# Designing a minibinder against the thioesterase PaaI

An arginine, long and positively charged, stands on a loop beside several β-strands in the acyl-coenzyme A thioesterase PaaI from Pelotomaculum. This loop and these strands form the target site for a helical minibinder of 86 residues. All structures here are computer models, and every effect on binding is predicted from them, not measured.

Target sequence: MPDMEKIKEKISTDPFASMLGVRFDELGEGYVKLSMQVRDDMLNFNGSMHGGVIFSFADIAFSAASNSHGTVAVALHADITYLKAVPPGSTLIATGVEKNRTRRTGLYSINIDDADGNHIAVFQGVVYRMDQPLF

Starting binder: GPEELFAELDKAADEDPAFLAALAKAHGKAKEPGPEAEQIELFKRMVEEHIARTGNEEVRRLGRELVGVAEDPENFRKVKAWLNNI

The binder lays helix 2 across the strands, while its D14 and its last residue, I86, reach the target's arginine, R104. Each variant is made from the incumbent, the best design so far, and compared with it. Edits are always to the binder.

Variant 1. L20A shortens a helix 2 leucine that rests on target L76, T105 and Y128, and L83D charges a helix 5 position that grazes target T102. When both are applied, contact with the target should weaken sharply. The model finds no reliable bound arrangement. Lost nonpolar packing is a plausible cause, but the two edits cannot be separated.

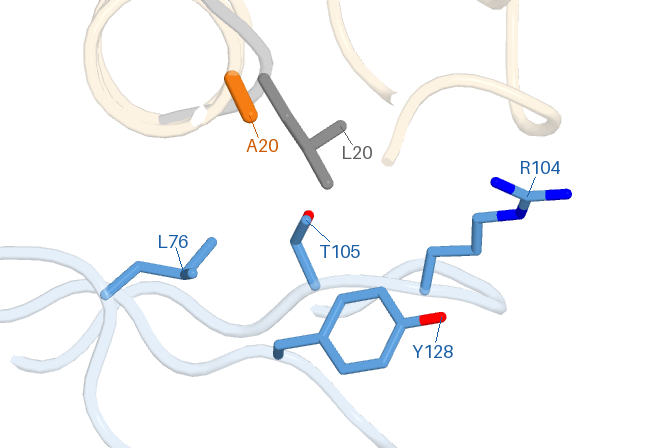
L20A near target L76, R104, T105 and Y128, with the old side chain gray, the new one orange and target residues blue, as in all close-ups. Each close-up shows one of several predicted models, with close polar atoms joined by dashes; the text counts only contacts that most of the models share.

Variant 2. A21G removes a helix 2 methyl group that sits against target L76 and V126. Note that this edit is expected to weaken the complex. Glycine only skims those residues, binder A24 loses target V126, and I86 loses its backbone hydrogen bond to target R104. The methyl probably fills a small space and steadies the helix.

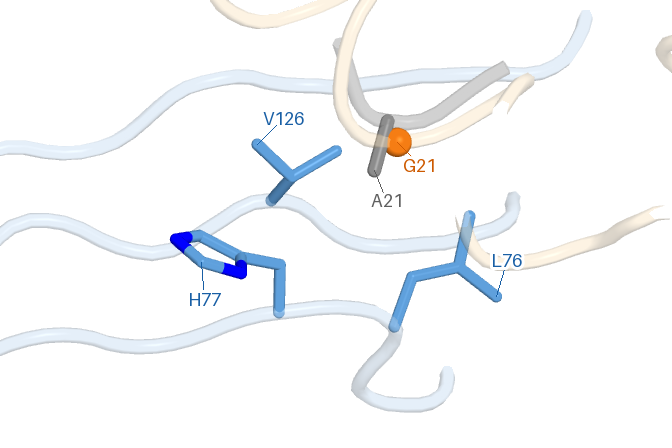
A21G beside target L76, H77 and V126.

Variant 3. D14Y replaces the helix 1 aspartate that forms a salt bridge with target R104. The edit leaves the predicted interaction about the same, and it is not kept. Tyrosine lightly touches target R104 and Y128, and the I86 hydrogen bond disappears. The salt bridge therefore seems dispensable here.

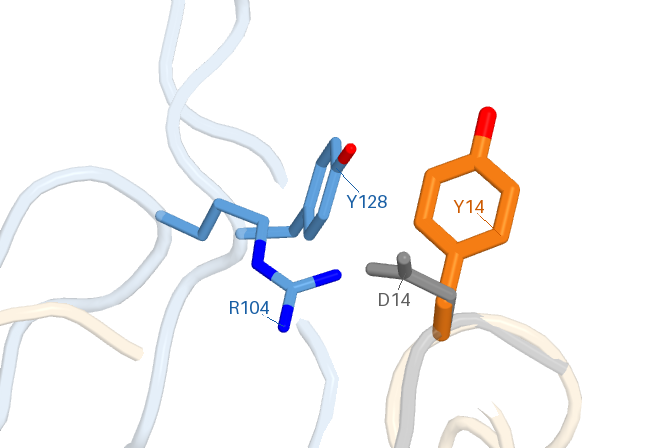
D14Y beside target R104 and Y128.

Variant 4. A24Q enlarges a helix 2 alanine lying against target T105 and V126, while I86G strips the side chain from the terminal residue, which makes a backbone hydrogen bond to target R104. Once both are in the sequence, predicted affinity is far lower. No dependable placement of the binder emerges. Glutamine may crowd the strands, though the glycine could also contribute.

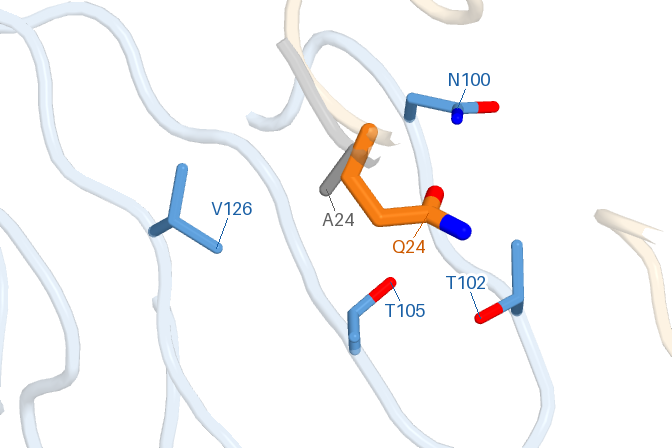
A24Q with target N100, T102, T105 and V126.

Variant 5. K25L exchanges a helix 2 lysine that lies against target H77 and V126, hydrogen-bonds to H77 and forms a salt bridge with target D79. Against the incumbent, the computed result is better, and K25L is carried forward. Leucine nestles against target H77, Q124 and V126, although binder A21 loses V126. A branched nonpolar side chain apparently suits this patch well enough to outweigh the lost polar bonds.

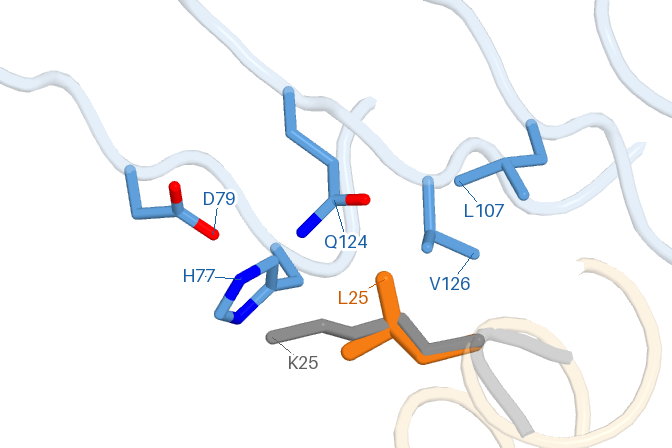
K25L among target H77, D79, L107, Q124 and V126.

Variant 6. K31Y replaces a helix 2 lysine that both leans on and hydrogen-bonds to target N100. When it is applied, modelled binding weakens greatly. Tyrosine makes no lasting contact with the target, perhaps because a rigid ring cannot follow the flexible lysine's path to N100.

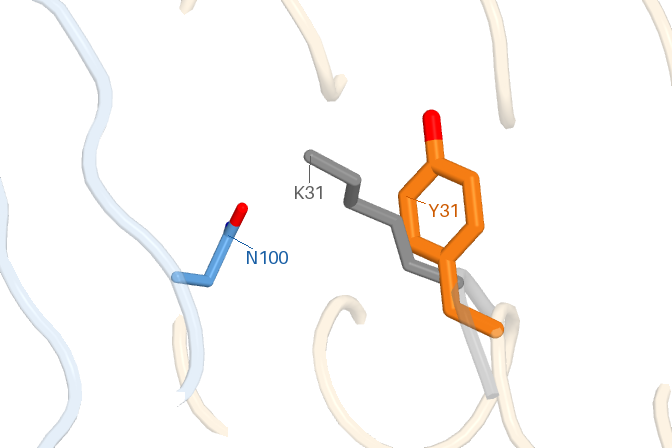
K31Y beside target N100.

Variant 7. N84R and N85Y alter two helix 5 asparagines, the first brushing target T102 and R103, the second only R103. The pair is expected to weaken the complex. Binder R84 keeps the same light contacts, and Y85 gains a backbone hydrogen bond to target R103. These contacts do not explain the decline.

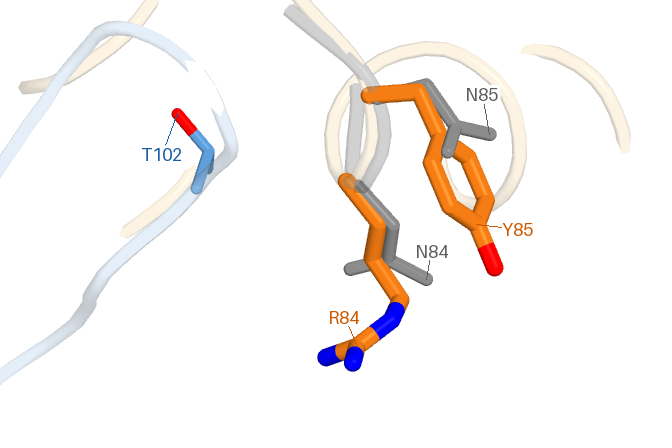
N84R and N85Y near target T102.

Variant 8. A21L enlarges the alanine that now rests on target L76 alone. Due to this edit, the predicted interaction is severely undermined. The binder has no convincing position on the target. Since glycine also fared worse, position 21 seems to have room for a methyl group and little more.

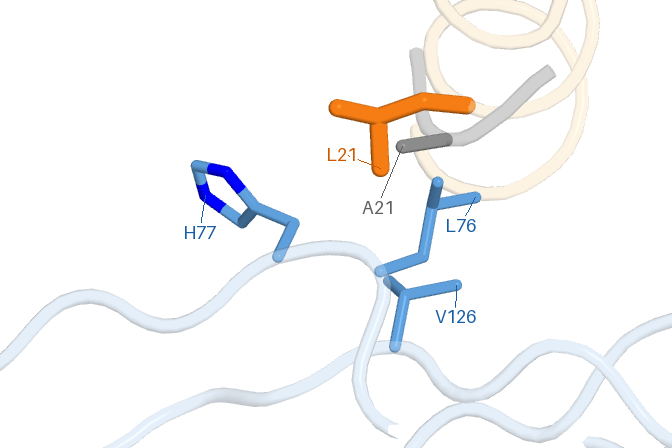
A21L beside target L76, H77 and V126.

Variant 9. L25H puts a polar ring in place of the leucine touching target H77, Q124 and V126. Once it is in the sequence, affinity is predicted to be much lower. Histidine meets target L107 and V126 but gives up H77 and Q124. Like lysine, it probably matches this patch less well than a nonpolar side chain of leucine's shape.

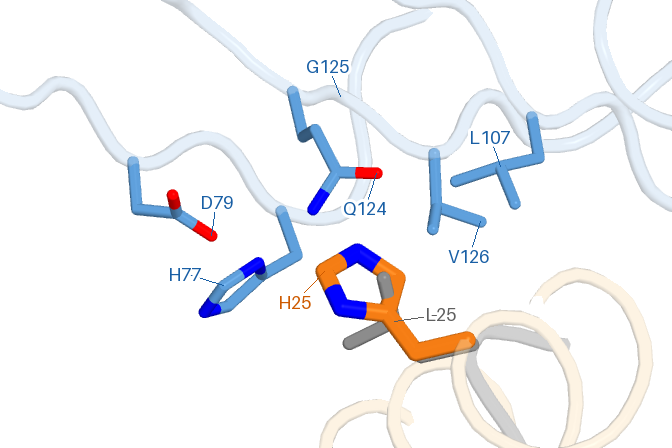
L25H among target H77, D79, L107, Q124, G125 and V126.

Variant 10. L20A trims the leucine on target L76, T105 and Y128, while A24F adds a ring where alanine meets target T105 and V126. Relative to the incumbent, the prediction is far worse. No trustworthy complex results, suggesting that bulk added one helical turn away cannot replace bulk removed at position 20.

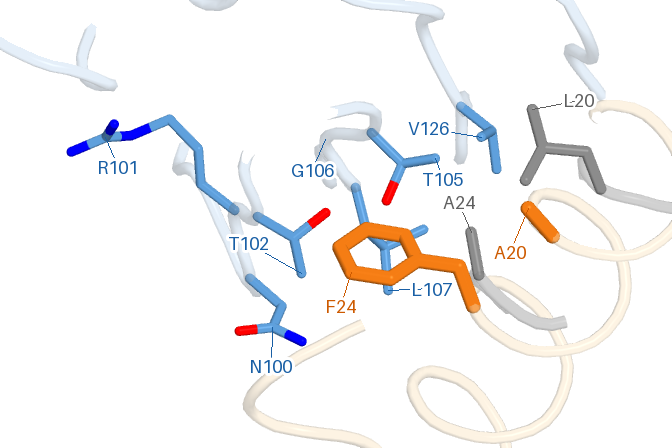
A24F and L20A with target N100, R101, T102, T105, G106, L107 and V126.

Variant 11. L20M swaps that same leucine for methionine, and I86D replaces the isoleucine that now rests on target T102 besides bonding to R104. When both are applied, binding should weaken greatly in the model. Methionine retains target L76, T105 and Y128, whereas aspartate merely grazes target R103. This points toward I86D as the cause, although neither edit is tested alone.

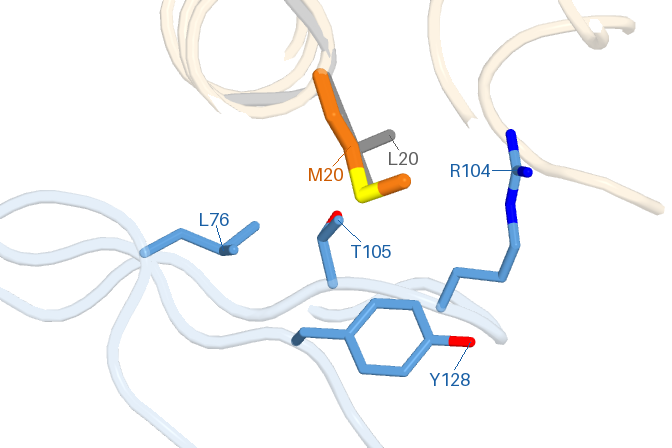
L20M near target L76, R104, T105 and Y128.

Variant 12. G28M adds a side chain where helix 2 skims target N100 and L107, and I86E puts an acid in place of the isoleucine on target T102 and R104. Note that the pair is expected to weaken the complex severely. The model cannot place the binder with confidence. Crowding at position 28, lost packing at 86, or both could be responsible.

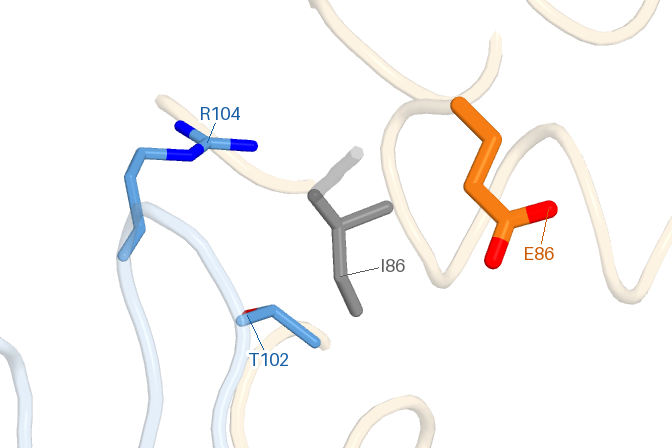
I86E near target T102 and R104, with the variant laid onto the earlier design's pose.

Variant 13. L20S substitutes a small polar residue for the leucine on target L76, T105 and Y128. Due to this edit alone, the computed interaction is badly undermined. Serine scarcely reaches L76 and T105 and loses Y128, though binder A21 regains target V126. Position 20 appears to need nonpolar bulk to span these residues.

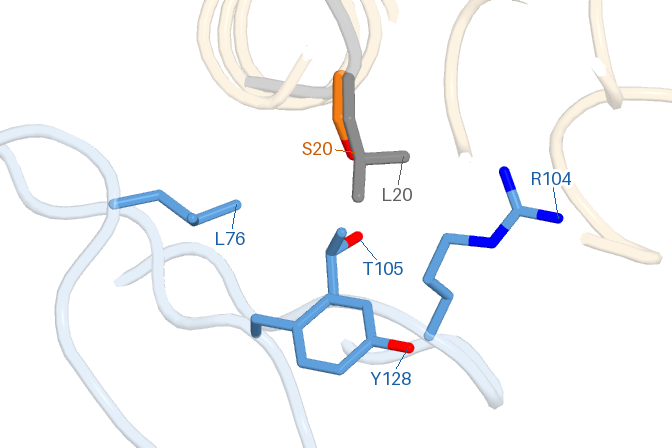
L20S near target L76, R104, T105 and Y128.

Variant 14. A24H changes only the alanine facing target T105 and V126. With histidine in the sequence, expected affinity is far lower. No reliable bound structure appears. The helix probably lies too close to the strands for a large side chain, which also fits the variants carrying glutamine and phenylalanine here.

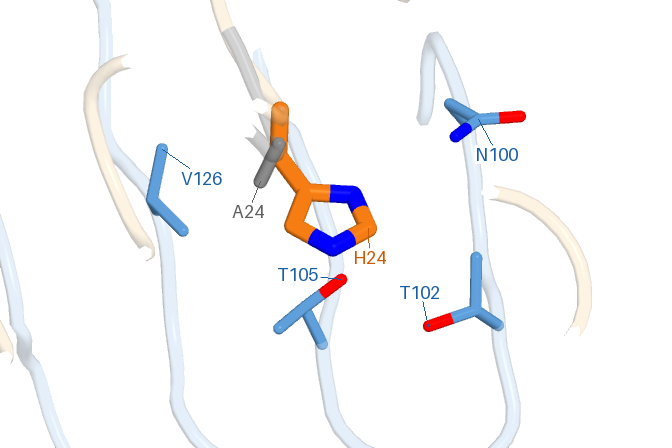
A24H with target N100, T102, T105 and V126.

Variant 15. A21H enlarges the alanine on target L76, and L25V shortens the leucine on target H77, Q124 and V126. Compared with the incumbent, the modelled result is far worse. The binder's placement is again uncertain. Crowding at position 21 would agree with A21L, but valine's own effect remains unknown.

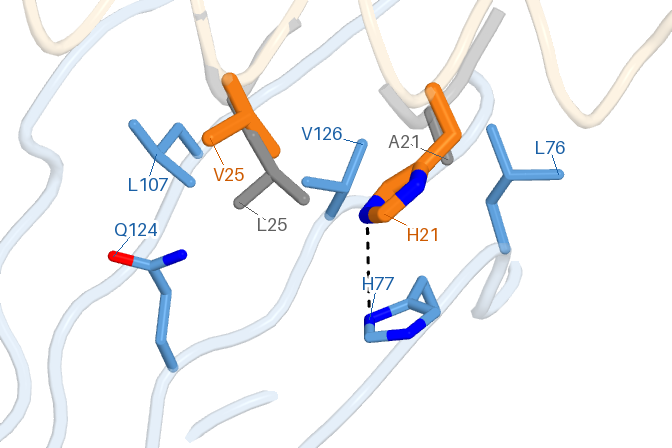
A21H and L25V among target L76, H77, L107, Q124 and V126.

Variant 16. H27Y replaces a helix 2 histidine that hydrogen-bonds to target N100. When it is applied, contact with the target is predicted to weaken. Tyrosine lies against target N100 and T102 without that bond, and the added packing apparently fails to repay the loss.

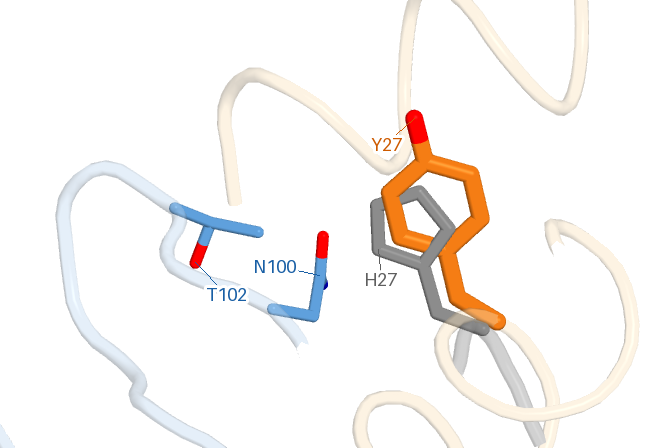
H27Y beside target N100 and T102.

Variant 17. K29N changes a helix 2 lysine that has no persistent contact with the target. This edit is expected to strengthen the complex, and it joins K25L in the incumbent. Asparagine hydrogen-bonds to target Q124. Its short amide, able to donate and accept, is probably better placed for this partner than lysine's long chain.

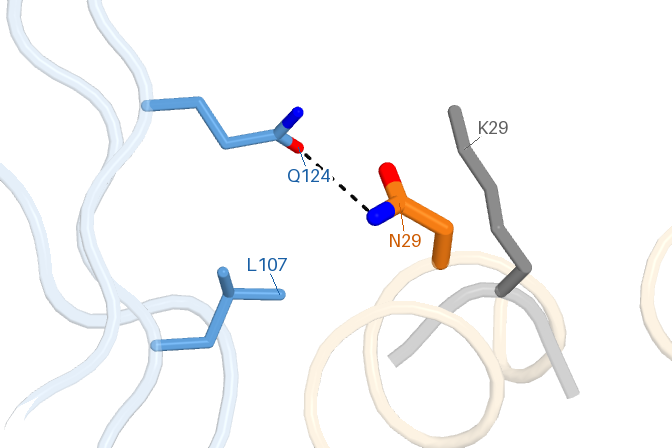
K29N beside target L107 and Q124.

Variant 18. P17L replaces a helix 2 proline that just brushes target L76, and P33E replaces a loop proline with no regular target contact. Due to the pair, the predicted interaction is reinforced, and both edits are kept. Leucine settles against target L76 and Y128, binder I86 picks up target T102 again, and E33 finds no stable partner. Wider nonpolar coverage is the likely reason, but a contribution from P33E cannot be excluded.

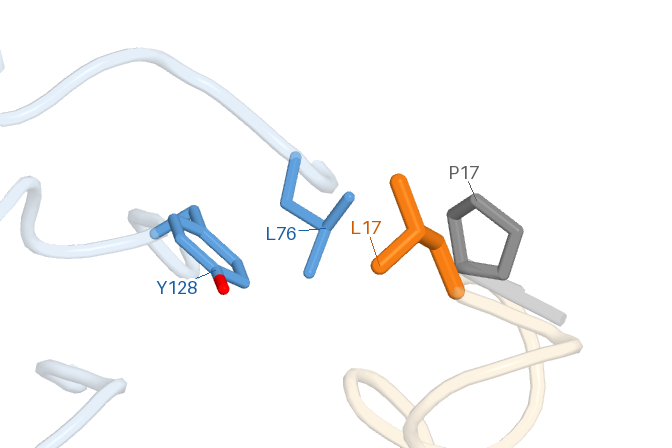
P17L beside target L76 and Y128.

The best design overall carries P17L, K25L, K29N and P33E. It is predicted to bind far better than the starting design, and its interface is modelled with confidence.

Final binder: GPEELFAELDKAADEDLAFLAALALAHGNAKEEGPEAEQIELFKRMVEEHIARTGNEEVRRLGRELVGVAEDPENFRKVKAWLNNI

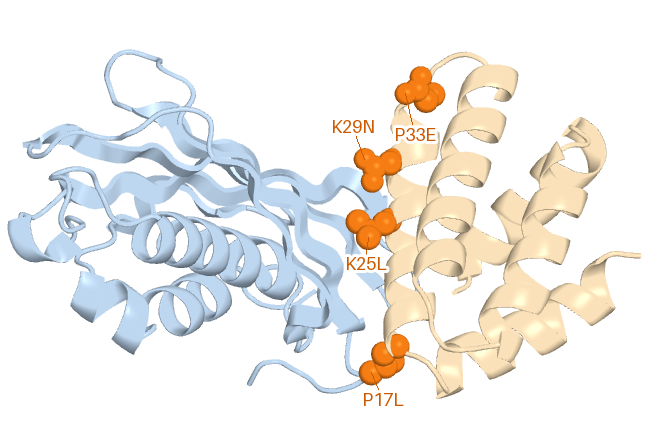
The whole final complex, with the target pale blue, the binder pale orange and the side chains that differ from the start as orange spheres.

The predictions favor a binder whose helix 2 matches side-chain size to the target's strands. Leucines at binder positions 17 and 20 cover target L76 and Y128, and a leucine at 25 covers target H77, Q124 and V126. Between them, positions 21 and 24 do best as alanine. Farther along the helix, polar partners are preferred: binder H27 and K31 for target N100, and binder N29 for target Q124, with binder E32 resting on target K99. At the target's loop, binder I86 meets T102 and R104 and is prudent to keep, although it was only changed alongside other edits. The salt bridge from binder D14 appears less important.

The predictions argue against large side chains at binder positions 21 and 24, glycine at 21, a small polar residue at 20, histidine or lysine at 25, and tyrosine in place of the hydrogen-bonding residues at 27 and 31.